Recognition of Ditylenchus dipsaci thioredoxin by a helical minibinder

A protein surface that mixes carboxylates, nonpolar side chains and exposed loop backbone poses a problem of desolvation: a partner must cover the nonpolar parts while compensating the polar groups for the water they lose. The site considered here, on thioredoxin from Ditylenchus dipsaci, is such a surface, and its partner is a 67-residue minibinder.

Target sequence: MVVLEPKDTDEFEKILKNASKSKQMVVVDFFATWCGPCRMMGPKFHKMAEQYAEMIFVKLDVEEHEELVGEYDVKVMPTFVFIKNNDQVEMIEGNNEADLRAALEKHHK

Starting binder: DDEAAFRAFVRRIDRLILRLGRFPSDSLNQVLLNAFLGDFPFSEEAARRIRRDFRIIIRERRRRHRR

Computed backbone of the complex, before any changes:
Amino acid sequence: MVVLEPKDTDEFEKILKNASKSKQMVVVDFFATWCGPCRMMGPKFHKMAEQYAEMIFVKLDVEEHEELVGEYDVKVMPTFVFIKNNDQVEMIEGNNEADLRAALEKHHK
Amino acid sequence: DDEAAFRAFVRRIDRLILRLGRFPSDSLNQVLLNAFLGDFPFSEEAARRIRRDFRIIIRERRRRHRR
């Protein structure tokens, strides 16, 4: 239910490890506080976390997580990454709510 | 205007360098630049000029940071 905001890569990796053990999808929102489209999508991401309670929702401020920005090759904000079993399975670039919801439904099982 | 907006963005990058205590990665600099260019209605020509100017500024900042 709660959107997680790990403070560093180690905390994020612990989230991924636990999610893998529980066979849960992790959905990541790469954002920056000054990014307009990111602020538009933030409340929607929170609402989606309530709707898809079996998935783990994570927000990563790109200014605090530059290692992960590089690791996932994030080029646009916001970017949403779906991770299952430590593997990236989807990437939604921009404030494309329709594509994000479609990916959530696709992986909702 | 374009110049004022870009100057404010460069100041944000300078503050980020101070906060991190190191030079941001190329990946981070690029995603931040892309967000800046997308948040303001720059012409294609202005966007090309800004990308060029940003490369110059980053090179200068990187040189100073290593010292």

All structures and binding outcomes described here come from computation, and none has been measured. Each step makes one or more substitutions in the parent, the best design up to that point. Substituted residues always belong to the binder.

Step 1. Leu28Arg + Asn34Asp alters helix 2, where Leu28 rests against target Val62 and Glu66, and Asn34 hydrogen-bonds to the backbone of target Lys75. The pair is predicted to impair binding severely, and the parent stays. The variant cannot be placed reliably on the target. Burying a charge at position 28 or losing a hydrogen-bond donor at 34 could be responsible.

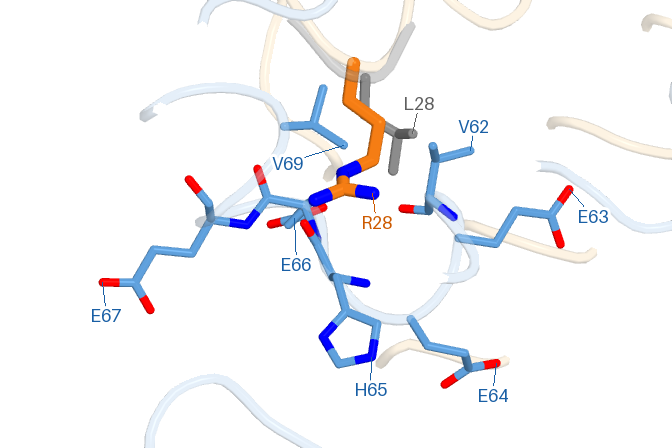
Leu28Arg, overlaid on the parent's pose, with the old side chain gray, the new one orange and target residues, including Val62 and Glu66, blue. Only one of the repeated predictions is pictured each time, with dashes for its possible hydrogen bonds; a bond that most other predictions lack is treated as absent in the text.

Step 2. In helix 1, Leu16Tyr + Arg19Gln replaces a leucine lying against target Glu63 and an arginine salt-bridged to target Glu63 and Glu64. The variant is expected to be a much weaker binder and is dropped. No dependable binding geometry emerges. Glutamine cannot form the ion pairs and tyrosine may crowd the site, but their effects are not separated.

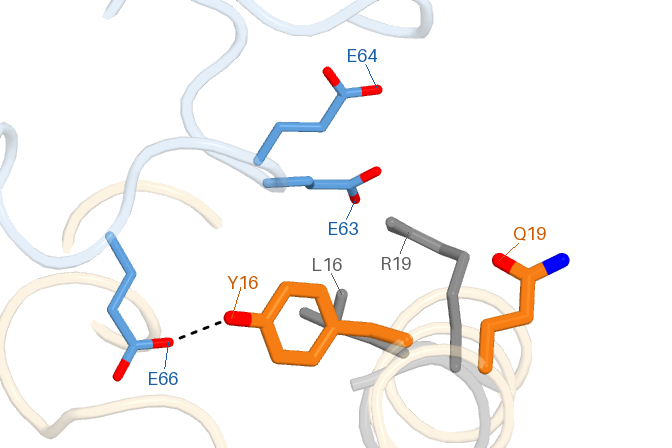
Leu16Tyr + Arg19Gln beside target Glu63, Glu64 and Glu66.

Step 3. Leu28Arg + Leu32Tyr exchanges the leucine on target Val62 and Glu66 together with the leucine on target Trp34. A large loss of binding is predicted, so neither substitution is kept. The modelled complex is uncertain. These leucines lie about a helical turn apart and plausibly form a nonpolar ridge that accommodates charge or bulk poorly.

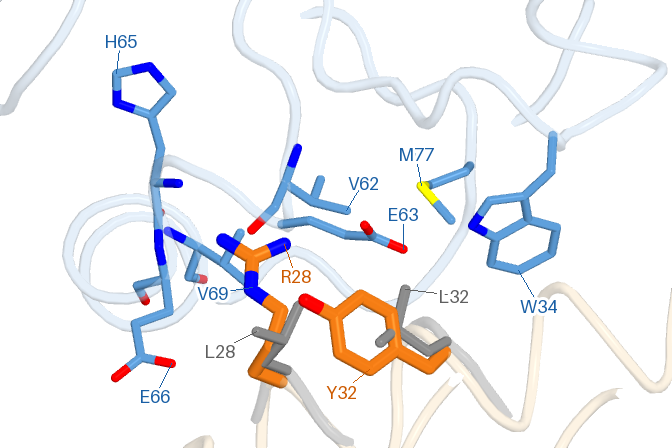
Leu28Arg + Leu32Tyr, overlaid on the parent's pose, near target Trp34, Val62, Glu66 and Met77.

Step 4. Ser25Asp + Leu28Phe changes a loop serine that grazes target Glu66, along with the leucine touching target Val62 and Glu66. The substitutions are predicted to impair binding and are set aside. The binder's position is poorly defined. Aspartate might repel Glu66, or the phenyl ring might fit badly in the leucine's space.

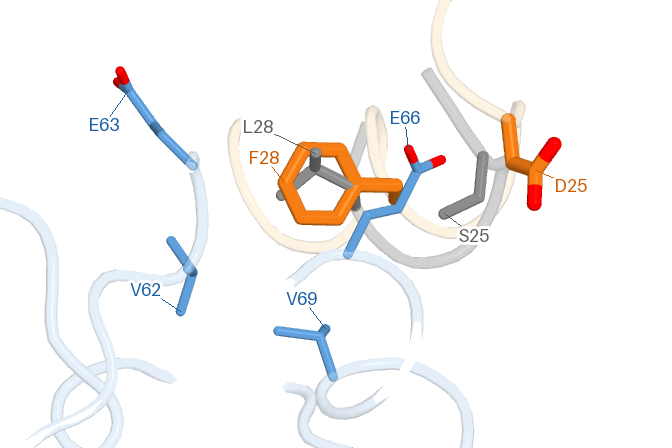
Ser25Asp + Leu28Phe with target Val62, Glu63, Glu66 and Val69.

Step 5. Leu16Gln + Leu32Phe replaces the leucines that meet target Glu63 and Trp34, respectively. A far weaker binder is expected, and the parent stands. No trustworthy contacts can be read from the model. An aromatic ring beside tryptophan apparently does not guarantee useful stacking, although the added polarity at position 16 could also account for the loss.

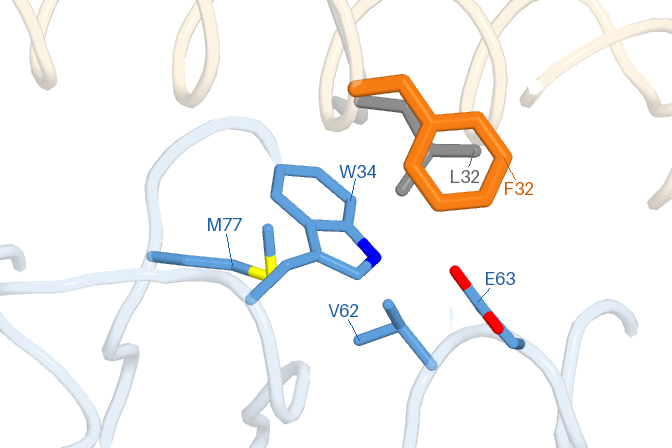
Leu32Phe among target Trp34, Val62, Glu63 and Met77.

Step 6. Leu28Tyr changes only the side chain lying on target Val62 and Glu66. It is predicted to impair binding and is not retained. Again the docking is unresolved. Taken with the phenylalanine and arginine variants, this single substitution suggests that position 28 suits a compact aliphatic group.

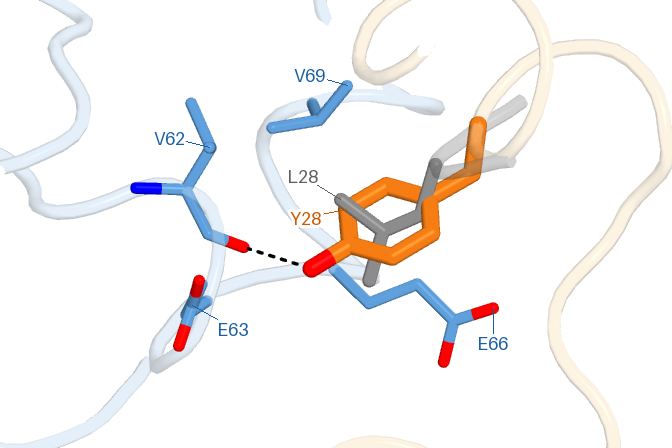
Leu28Tyr near target Val62, Glu63, Glu66 and Val69.

Step 7. Asp39Asn converts a carboxylate to an amide in helix 2, where the aspartate only brushes target Trp34, Cys35, Gly36 and Pro37, the active-site segment. The substitution is predicted to improve binding, and the variant becomes the parent. Asn39 hydrogen-bonds to the backbone of target Trp34 and Gly36 and lies against Cys35. Elsewhere, binder Ser25 gains a hydrogen bond and close contact with target Glu66. The likely advantage is that an amide, nearly identical in size, can donate hydrogen bonds and costs less to desolvate.

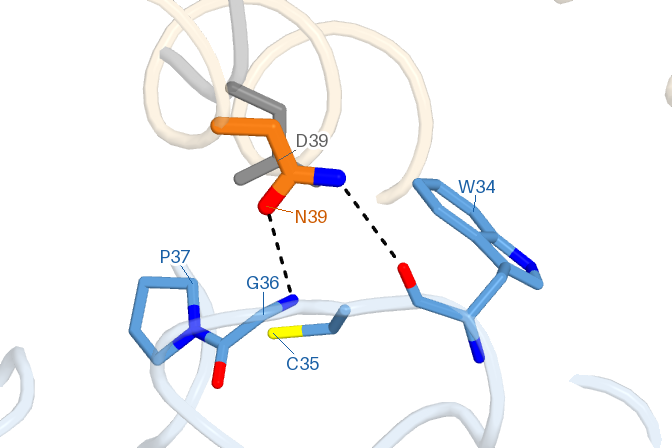
Asp39Asn beside target Trp34, Cys35, Gly36 and Pro37.

Step 8. Leu16Phe enlarges the helix 1 residue that leans on target Glu63. This variant is expected to be a weaker binder and is discarded. Phe16 still meets Glu63, but binder Val31 loses its contact with target Val76. The ring may shift the binder enough to loosen another part of the interface.

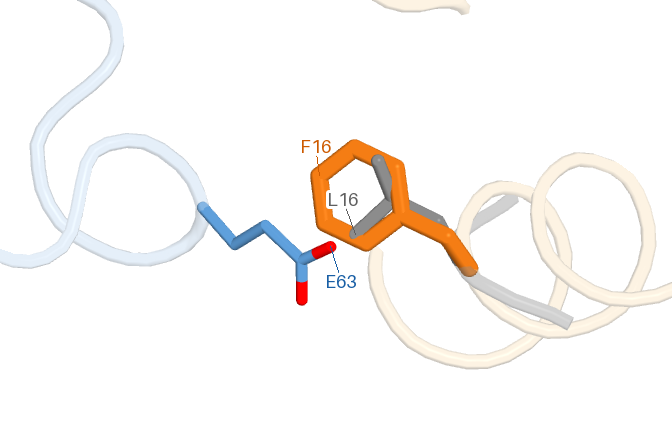
Leu16Phe next to target Glu63.

Step 9. Leu32Ile replaces the leucine against target Trp34 with its isomer. The prediction is a severe impairment of binding, and the parent is unchanged. No convincing bound arrangement is found. Since size and hydrophobicity hardly change, shape is the probable cause: branching at the beta carbon may spoil the fit to the indole, and it is also less favorable in a helix.

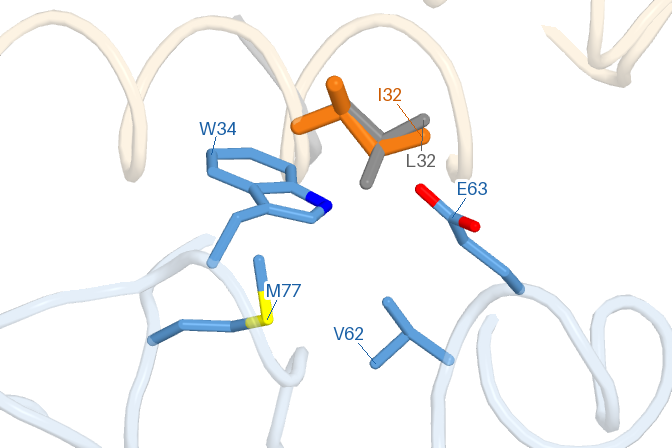
Leu32Ile with target Trp34, Val62, Glu63 and Met77.

Step 10. Leu20Lys + Ser27His alters residues with marginal contacts, Leu20 in helix 1 near target Glu63 and Ser27 in helix 2 near target Val69 and Gly70. A stronger binder is expected, and both substitutions are carried forward. Lys20 forms a salt bridge with target Glu64, while His27 settles against target Val69 and Asp73 and hydrogen-bonds to the Val74 backbone. Binder Arg22 loses its salt bridge to target Glu66, and binder Val31 its packing against target Val74 and Val76. The new contacts presumably outweigh these losses, though neither substitution can be credited alone.

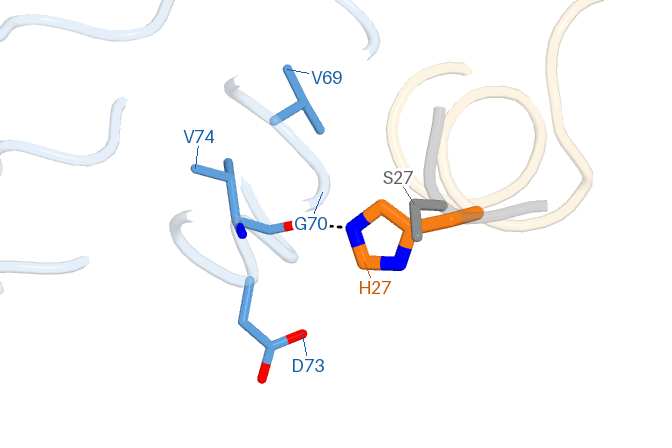
Ser27His beside target Val69, Gly70, Asp73 and Val74.

Step 11. Leu32Tyr + Phe36Gln changes helix 2 around target Trp34, which Leu32 presses against and Phe36 only skims. The pair is predicted to impair binding greatly and is rejected. The model offers no secure placement. The result agrees with a strict shape requirement at position 32, but removing the ring of Phe36 may contribute.

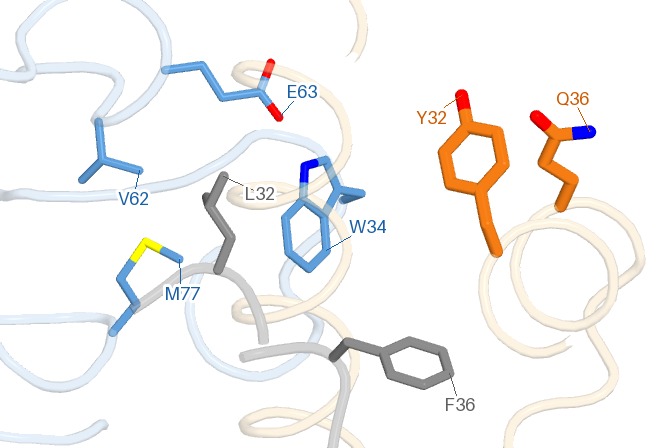
Leu32Tyr + Phe36Gln, overlaid on the parent's pose, with target Trp34, Val62, Glu63 and Met77.

Step 12. Ala8Gly + Arg66Leu affects positions in helices 1 and 3 that have no persistent contact with the target. Predicted binding is essentially unchanged, so the parent stays. Neither new residue engages the target, which probably explains the indifference.

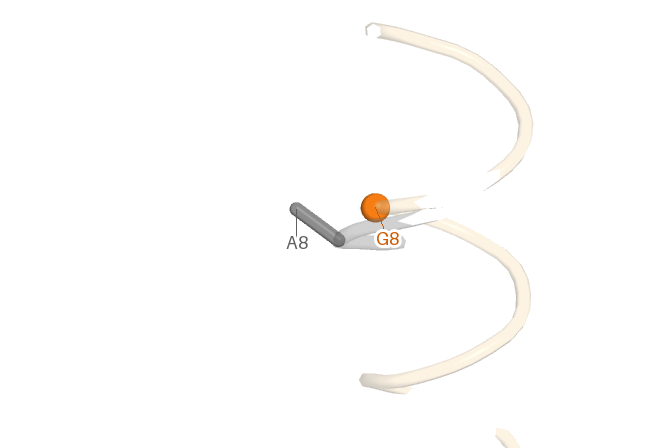
Ala8Gly, with no target residue near enough to be drawn.

Step 13. Arg22Lys swaps one cation for another in a loop, where the parent's arginine makes only glancing contact with target Glu66. The variant is expected to bind about as well as the parent, and arginine is kept. Lysine touches Glu66 just as lightly, consistent with a peripheral position where either positive group serves.

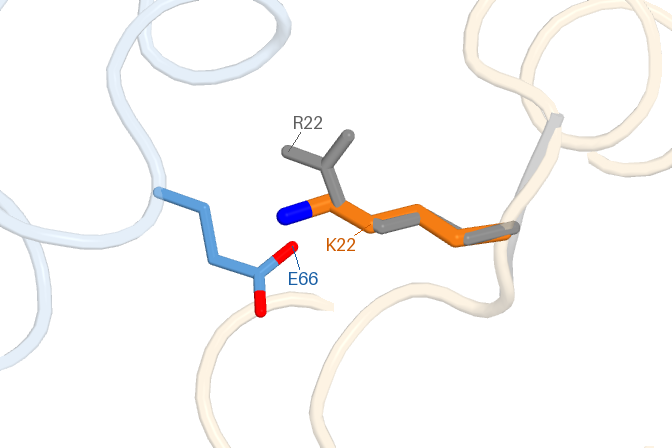
Arg22Lys near target Glu66.

Step 14. Val31Tyr + Leu32Asp replaces neighbors in helix 2, the valine now lying on target Lys75 and Met77 and the leucine on target Trp34. The result is expected to be a much weaker binder and is not pursued. Its orientation on the target is uncertain. A carboxylate is probably a poor replacement for leucine against the indole, and tyrosine may be too large for the valine's place.

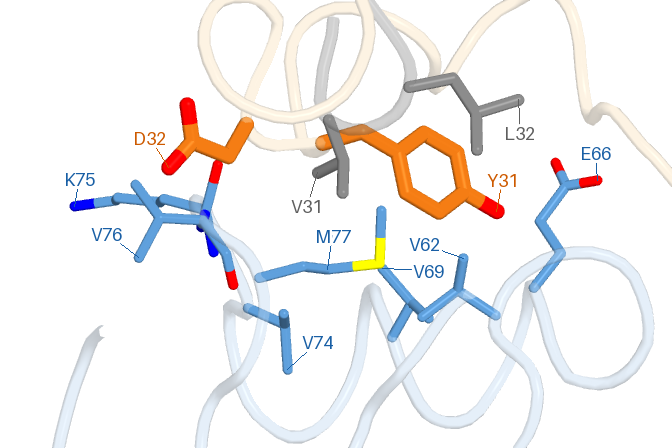
Val31Tyr + Leu32Asp, overlaid on the parent's pose, with target residues including Val74, Lys75, Val76 and Met77.

Step 15. Phe40Tyr + His65Phe modifies a loop residue and a helix 3 residue, neither in sustained contact with the target. Together they are predicted to improve binding, and both enter the parent. The new side chains make no lasting target contact either. Binder Asn39 regains packing against target Cys35, a contact that comes and goes between models. The contacts do not clearly explain the gain.

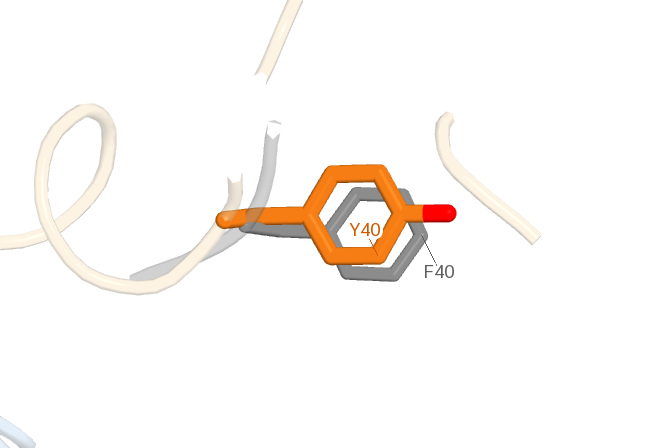
Phe40Tyr, with no target residue within drawing range.

Step 16. In helix 2, Asn29Leu + Asn34Arg replaces one asparagine with no regular target partner and another that hydrogen-bonds to the backbone of target Lys75. The variant is expected to be a stronger binder and becomes the parent. Arg34 preserves the hydrogen bond and also lies along target Lys75 and Val76. Leu29 makes no stable contact, and binder Ala35 loses its packing against target Met77. Arginine's long chain may add contact surface while retaining a donor, and leucine may stabilize the helix, but their shares are unknown.

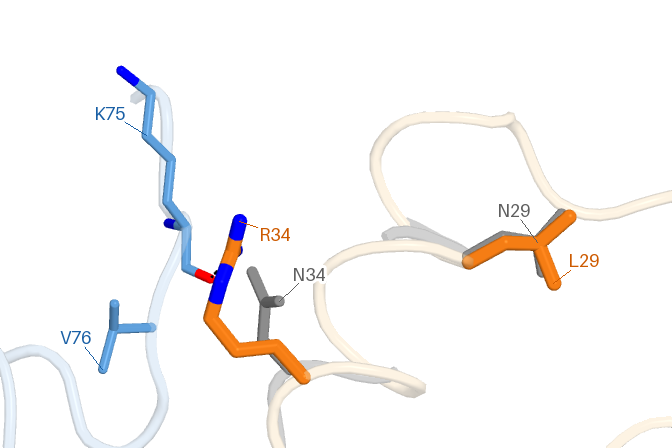
Asn29Leu + Asn34Arg with target Lys75 and Val76.

The best design overall carries Leu20Lys + Ser27His + Asn29Leu + Asn34Arg + Asp39Asn + Phe40Tyr + His65Phe. It is expected to be a much stronger binder than the starting design, and its interface is modelled with confidence.

Final binder: DDEAAFRAFVRRIDRLILRKGRFPSDHLLQVLLRAFLGNYPFSEEAARRIRRDFRIIIRERRRRFRR

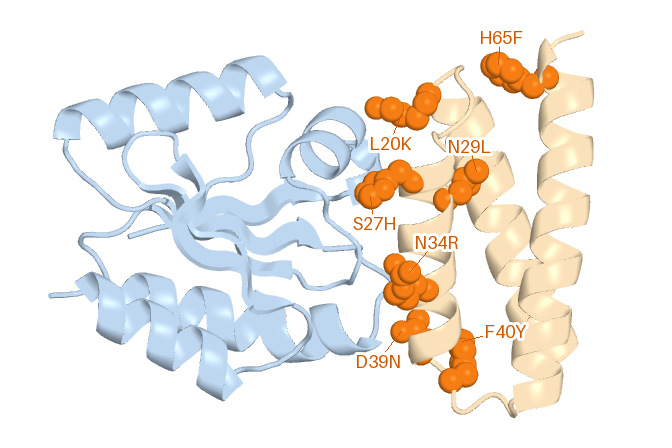
The whole final complex, with the target pale blue, the binder pale orange and the side chains that differ from the start shown as orange spheres.

The predictions favor a binder with a closely fitted nonpolar center. Binder Phe9, Arg12, Leu32 and Ala35 gather around target Trp34, while Leu16 meets target Glu63, Leu28 covers target Val62 and Glu66, and Val31 rests on target Lys75 and Met77. Leucine is preferred at positions 16, 28 and 32, each supported by a single substitution.

Around this center, the favored design answers the target's acidic helix with cations: Arg19 pairs with target Glu63 and Glu64, Lys20 with Glu64, and Arg22, less consistently, with Glu66, to which binder Ser25 also hydrogen-bonds. Exposed target backbone is met by side chains able to donate hydrogen bonds: His27 at target Val74, Arg34 at target Lys75, and Asn39 at target Trp34 and Gly36. The predictions argue against aromatic rings at binder positions 16 and 28, a carboxylate at 39, and even so modest a departure from leucine as isoleucine at 32.